Single mutations in a nanobody directed at a CYTH domain-containing protein

The target is a CYTH domain-containing protein from Bacteroidota.

Target sequence: MEVNDLKSYLKLEIIWRDEHMFELKVTASNKRFSGTTEVYDTSESLYNFAQKLIGFPKDDKQLMYELGKQNGYAFCSLKFYCIDGFGKIGVHIILEDNVNTEFRNEEKSKVKFEIIVEPAAIDNFQKNLLDLSNKQKGIALLYGNDNRLIN

Starting nanobody, numbered sequentially along the chain: AVQLQASGGGFVQPGGSLRLSCAASGFVNLLAAMGWFRQAPGKEREFVSAIYLDLAFTYYADSVKGRFTISRDNSKNTVYLQMNSLRAEDTATYYCAAALRYRGLAVEDYDYWGQGTQVTVSS

The structures and binding outcomes described here all come from computation rather than measurement.

The first candidate mutates Phe27 to Trp in the binder's CDR1 loop, where the phenyl ring rests against target Glu102. Predicted affinity is essentially unchanged. The larger ring meets the same glutamate, and the starting design remains the parent sequence.

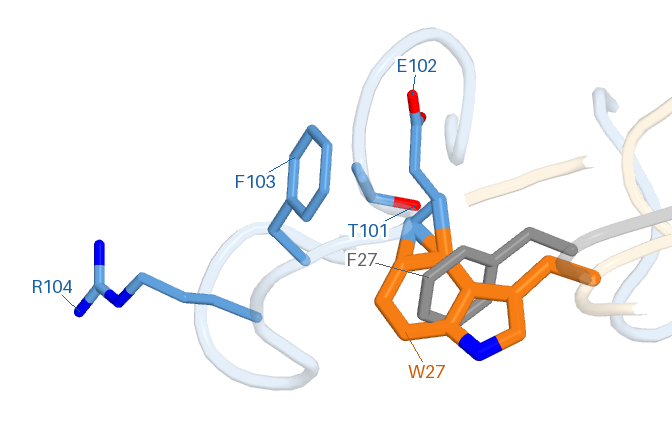
Phe27 to Trp, with the old side chain in gray, the new one in orange and target Thr101, Glu102, Phe103 and Arg104 in blue. The close-ups each come from a single predicted structure, whose polar contacts are dashed; only those that persist from model to model count as bonds in the text.

Mutating Phe27 to His places a smaller, more polar ring beside target Glu102. This candidate also ranks level with the parent and is set aside. Histidine keeps the contact, suggesting that the site accepts rings of varied size and polarity.

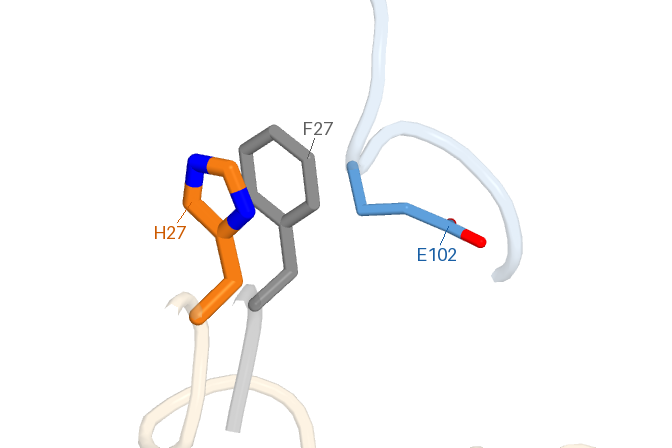
Phe27 to His beside target Glu102.

In CDR3, Arg103 to Asn replaces a residue that lies against target Trp16 and Glu23, making a backbone hydrogen bond to the former and a salt bridge with the latter. The mutation is predicted to impair binding. The model cannot place this binder reliably, but a short, neutral amide would presumably supply neither the charge nor the reach of arginine.

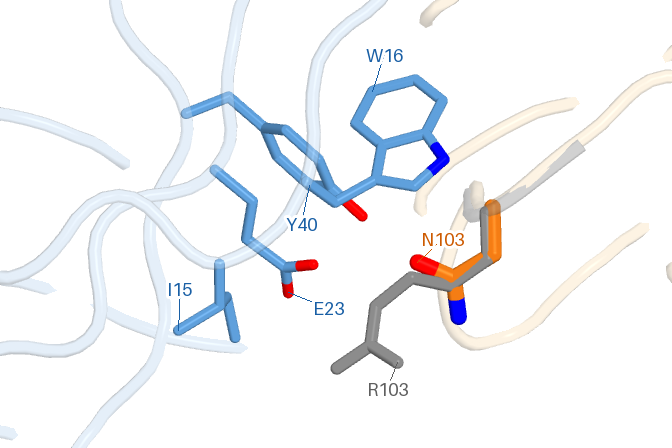
Arg103 to Asn with target Ile15, Trp16, Glu23 and Tyr40.

The next candidate changes Thr58 to Asn in CDR2, where the binder's backbone hydrogen-bonds to target His20. Its ranking is about that of the parent, which is retained. Asn58 only grazes His20, while binder Asp54 gains a hydrogen bond to target Tyr73, so the loss and gain may offset each other.

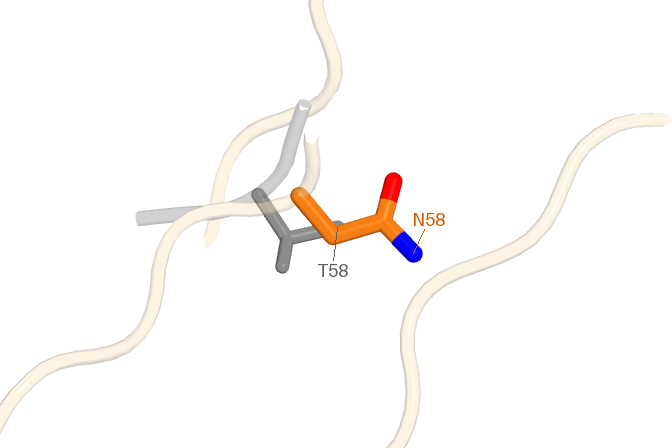
Thr58 to Asn, with no target residue near enough to show.

Phe57 to Asn removes a neighbouring CDR2 ring that sits against target His20, Met21 and Thr42. Predicted affinity falls. No dependable arrangement of the complex emerges, so the new contacts are unknown; asparagine may be too short to engage the patch that the ring covers.

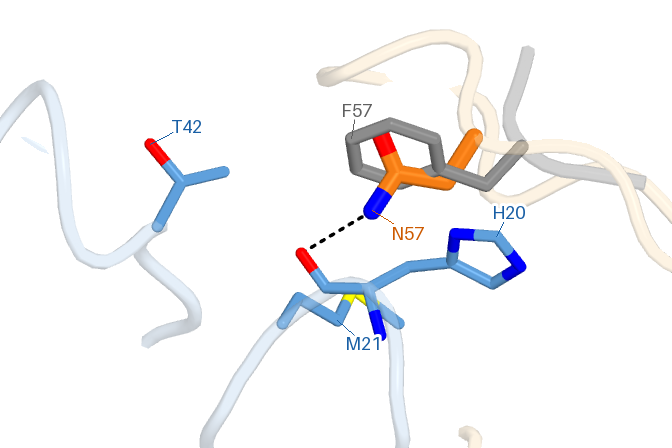
Phe57 to Asn with target His20, Met21 and Thr42.

Binder Tyr59, also in CDR2, touches target Asp18 and His20 and hydrogen-bonds to the aspartate. Mutating Tyr59 to Phe, which deletes only the hydroxyl, is predicted to destabilize the complex. Although the resulting pose is uncertain, so small a chemical change points to the bond between hydroxyl and carboxylate as a useful one.

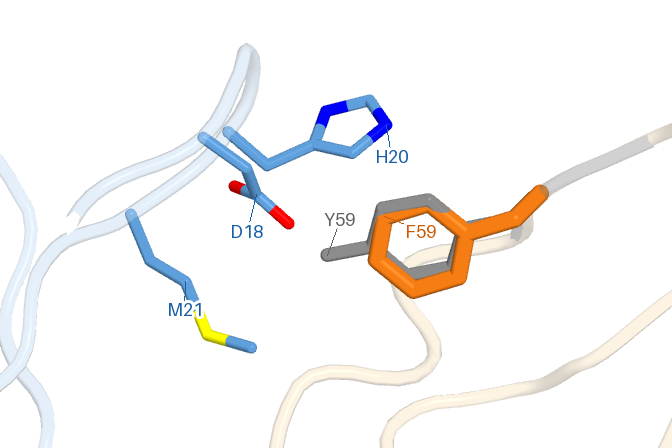
Tyr59 to Phe, overlaid on the parent's pose, with target Asp18, His20 and Met21.

Phe57 to Gln again substitutes an amide for the ring that covers target His20, Met21 and Thr42. This candidate ranks about the same as the parent and is not carried forward. Gln57 lies against His20 and hydrogen-bonds to it, and binder Tyr52 gains packing with target Tyr73, although binder Thr58 loses its bond to His20 and binder Arg101 its packing with target Glu38. The extra methylene probably lets glutamine make a compensating contact that asparagine cannot.

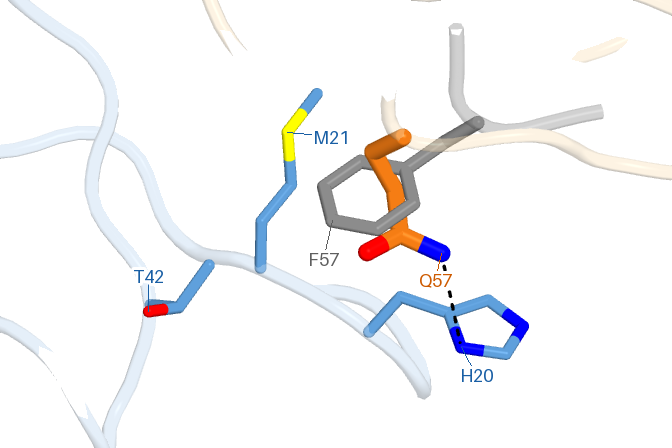
Phe57 to Gln with target His20, Met21 and Thr42.

In CDR1, Leu31 to Phe enlarges a residue that only brushes target Tyr73. Predicted binding is unaffected. The phenylalanine finds no lasting partner on the target, which probably explains why the added bulk brings nothing.

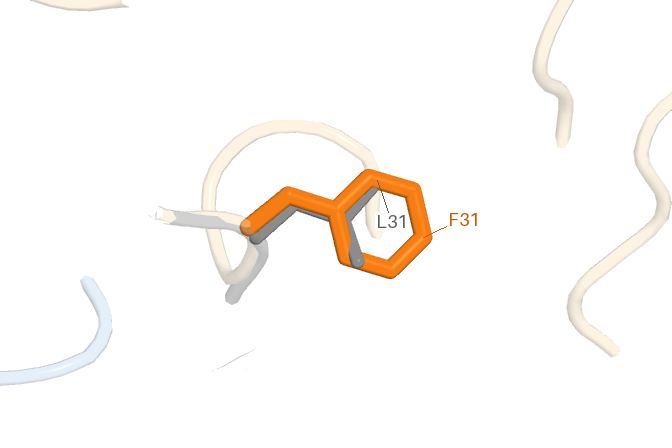
Leu31 to Phe, with no target residue within drawing distance.

Thr58 to His puts a ring at the binder position whose backbone bonds to target His20. Predicted affinity holds steady, and the parent is kept. Like asparagine, histidine makes only marginal contact with His20, so neither the threonine nor its backbone bond appears essential.

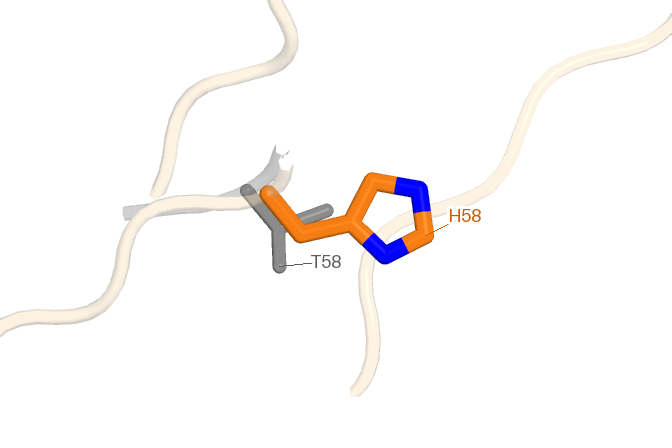
Thr58 to His, with no target residue close enough to appear.

Leu100 to Val shortens a CDR3 side chain that leans on target Val99 and Asn100. The candidate ranks alongside the parent and does not replace it. Valine just skims target Tyr73 and Val99, while binder Tyr59 picks up contact with target Glu19. The leucine's packing seems to contribute little.

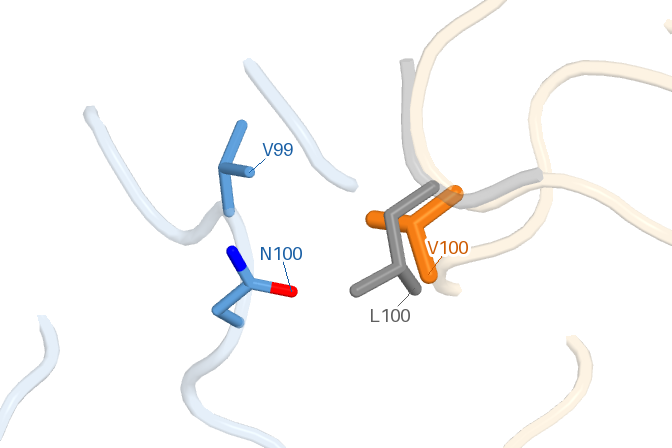
Leu100 to Val near target Val99 and Asn100.

Further along CDR3, Leu105 to Asn exchanges a hydrophobic residue that has no persistent target contact for a polar one. The mutation is predicted to improve binding, and this candidate becomes the parent sequence. Asn105 likewise has no steady partner, and binder Tyr59 now touches target Glu19. That contact also appeared in the preceding candidate without benefit, so the contacts do not explain the gain; an effect on loop conformation is one possibility.

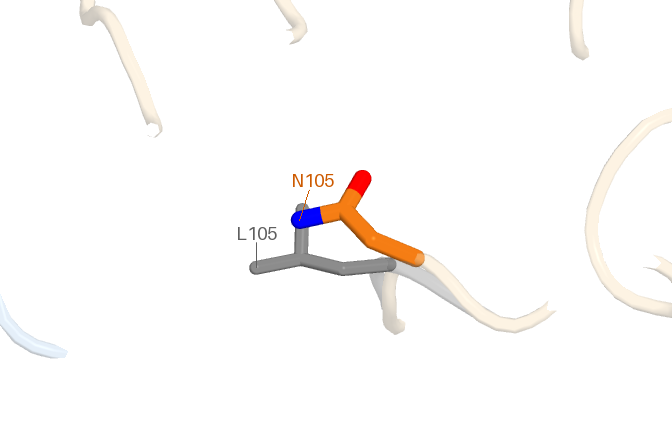
Leu105 to Asn, with no target residue near enough to draw.

On this background, Tyr59 to Asn replaces the ring that spans target Asp18, Glu19 and His20 and hydrogen-bonds to Asp18. Predicted affinity falls sharply. Asn59 bonds to His20 instead, and contacts shift across CDR2. Binder Tyr52 loses target Tyr40, binder Phe57 loses target Met21, and binder Thr58 gives up its bond to His20. New contacts from binder Asp54 to target Tyr73, and from binder Leu55 to Met21 and Tyr40, apparently fail to compensate. The long tyrosine may hold the whole loop in register.

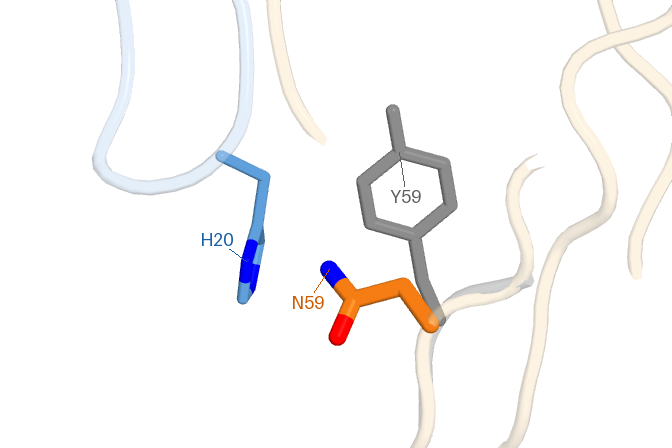
Tyr59 to Asn beside target His20, with the parent overlaid on the new pose.

Tyr52 to Phe removes the hydroxyl from a CDR2 ring nestled against target Met21 and Tyr40. The candidate is predicted to bind much more tightly and becomes the parent sequence, retaining Asn105. Phe52 keeps both contacts, while binder Leu30 gains packing with target Gly72 and binder Asp54 a hydrogen bond to target Tyr73. A plain ring probably suits this largely nonpolar patch better, since a hydroxyl is costly to strip of water and may hinder a close fit.

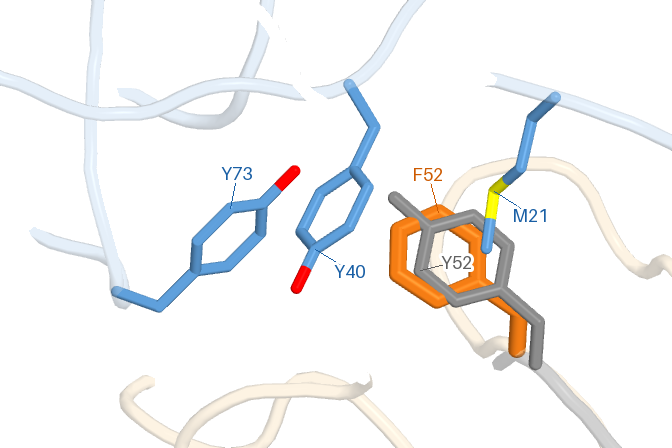
Tyr52 to Phe with target Met21, Tyr40 and Tyr73.

Arg103 to Phe introduces an aromatic ring where the binder has packing and a backbone bond with target Trp16 and a salt bridge with target Glu23. It ranks far worse than the parent. Phe103 lies against target Met21 instead, and binder Tyr102 loses its packing with Trp16 and Met21. Binder Arg101 trades its salt bridge to Glu23 for one to target Asp97 and adds a backbone bond to target Tyr40. Without the arginine at 103, CDR3 appears to slip from its site.

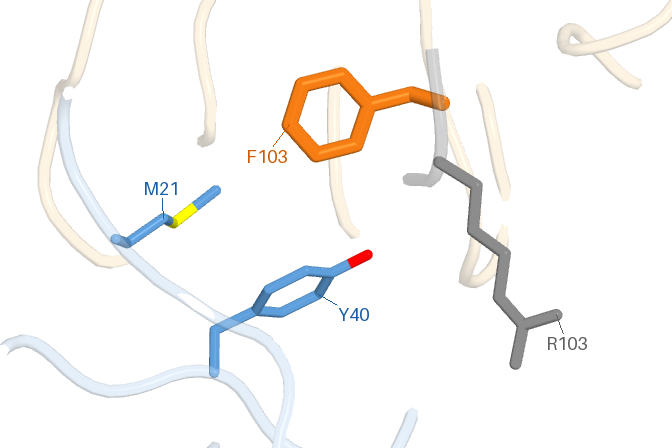
Arg103 to Phe near target Met21 and Tyr40, with the parent overlaid on the new pose.

Tyr59 to His offers a smaller polar ring in place of the one that bonds to target Asp18 and lies along Asp18, Glu19 and His20. The mutation is predicted to destabilize the complex severely. His59 preserves the hydrogen bond but loses the packing. Together with the phenylalanine and asparagine variants, this suggests that the position needs both the broad ring and the hydroxyl of tyrosine.

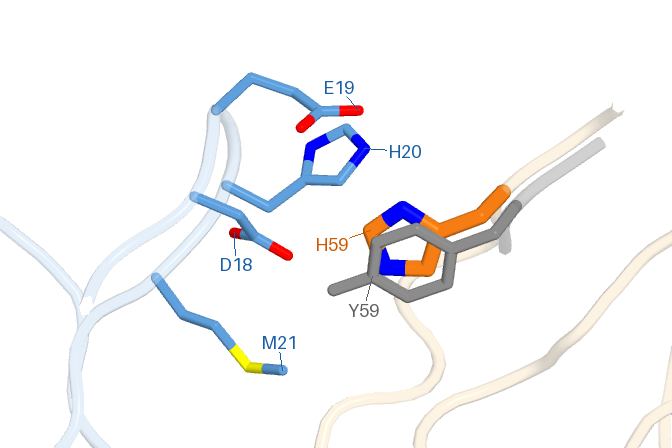
Tyr59 to His with target Asp18, Glu19, His20 and Met21.

In CDR1, Ala32 to Thr enlarges a small residue in contact with target Tyr73. Predicted affinity rises, and Thr32 joins Phe52 and Asn105 in the parent sequence. Threonine reaches target Tyr40 as well as Tyr73, and binder Asn29 forms a hydrogen bond with Tyr73, backbone to backbone. Binder Leu30 loses target Gly72, and binder Asp54 its bond to Tyr73. The branched side chain probably fills space beside the two tyrosines that alanine leaves empty.

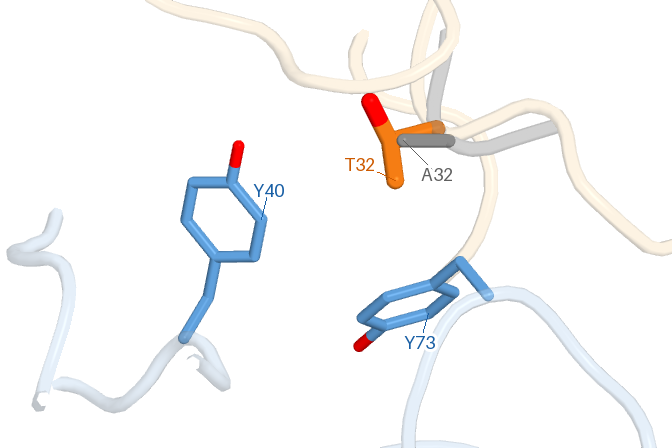
Ala32 to Thr with target Tyr40 and Tyr73.

Arg103 to Phe recurs in this parent, where the arginine still engages target Trp16 and pairs with target Glu23. The candidate is predicted to bind more weakly. This time Phe103 keeps the packing and backbone bond with Trp16, but the salt bridge is gone. Binder Asn29 also loses its bond to target Tyr73, binder Thr32 its contact with target Tyr40, and binder Arg101 its bond to the backbone of target Glu38. A penalty that persists with Trp16 engaged suggests that the positive charge itself matters.

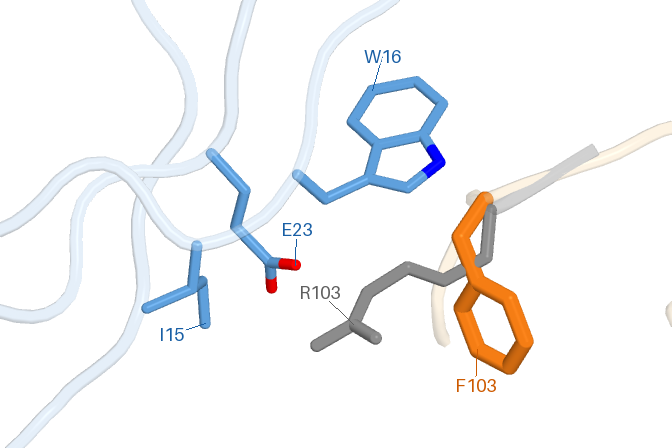
Arg103 to Phe with target Ile15, Trp16 and Glu23.

Leu30 to Ile moves the branch point of a CDR1 side chain that rests on target Asn98. The ranking hardly changes, and the parent stands. Ile30 makes only glancing contact with target Gly72, Tyr73, Asn98 and Val99. Binder Asn29 loses a hydrogen bond to the backbone of target Asn71, and binder Thr32 loses target Tyr40, so the benefit of threonine may not depend on that contact alone.

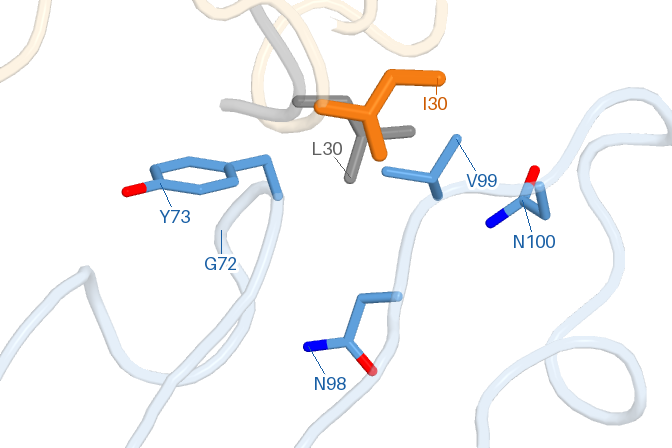
Leu30 to Ile with target Gly72, Tyr73, Asn98, Val99 and Asn100.

The best design of the series combines Ala32 to Thr, Tyr52 to Phe and Leu105 to Asn. It ranks far better than the starting nanobody, and its interface is predicted with confidence.

Final sequence: AVQLQASGGGFVQPGGSLRLSCAASGFVNLLTAMGWFRQAPGKEREFVSAIFLDLAFTYYADSVKGRFTISRDNSKNTVYLQMNSLRAEDTATYYCAAALRYRGNAVEDYDYWGQGTQVTVSS

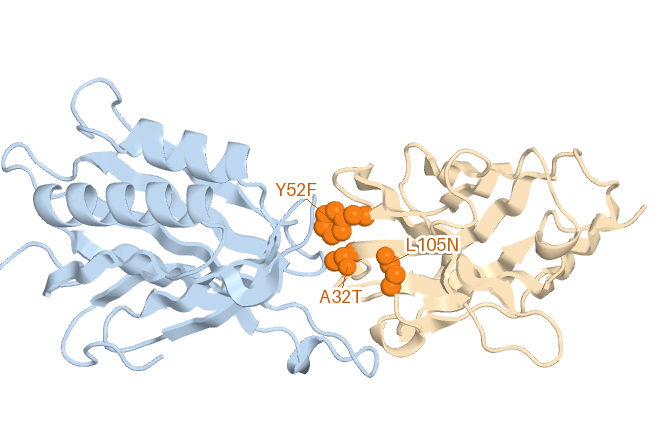
The final complex, with the target in pale blue, the binder in pale orange and the mutated side chains Thr32, Phe52 and Asn105 as orange spheres.

Against this target, the predictions favor a binder that meets acidic strand residues with positive charge and the surface around Met21 with aromatic rings. In CDR3, Arg103 pairs with target Glu23 and lies against target Trp16. Binder Arg101 bridges target Glu23 and Glu38, and binder Tyr102 covers Trp16 and Met21, although the importance of these two is inferred from contacts alone. In CDR2, the preferred residues are tyrosine at 59, for both hydrogen bonding and packing along the target's Asp18 to His20 loop, and phenylalanine at 52, against target Met21 and Tyr40. Position 57 appears to need enough length to engage target His20, which either phenylalanine or glutamine provides.

The predictions also favor threonine over alanine at binder position 32, beside target Tyr73, and asparagine over leucine at 105, which has no steady contact. The substitutions examined at 27, 30, 31, 58 and 100 make little difference. The changes to avoid are removing the charge at 103, giving up either the ring or the hydroxyl of Tyr59, and shortening residue 57 to asparagine.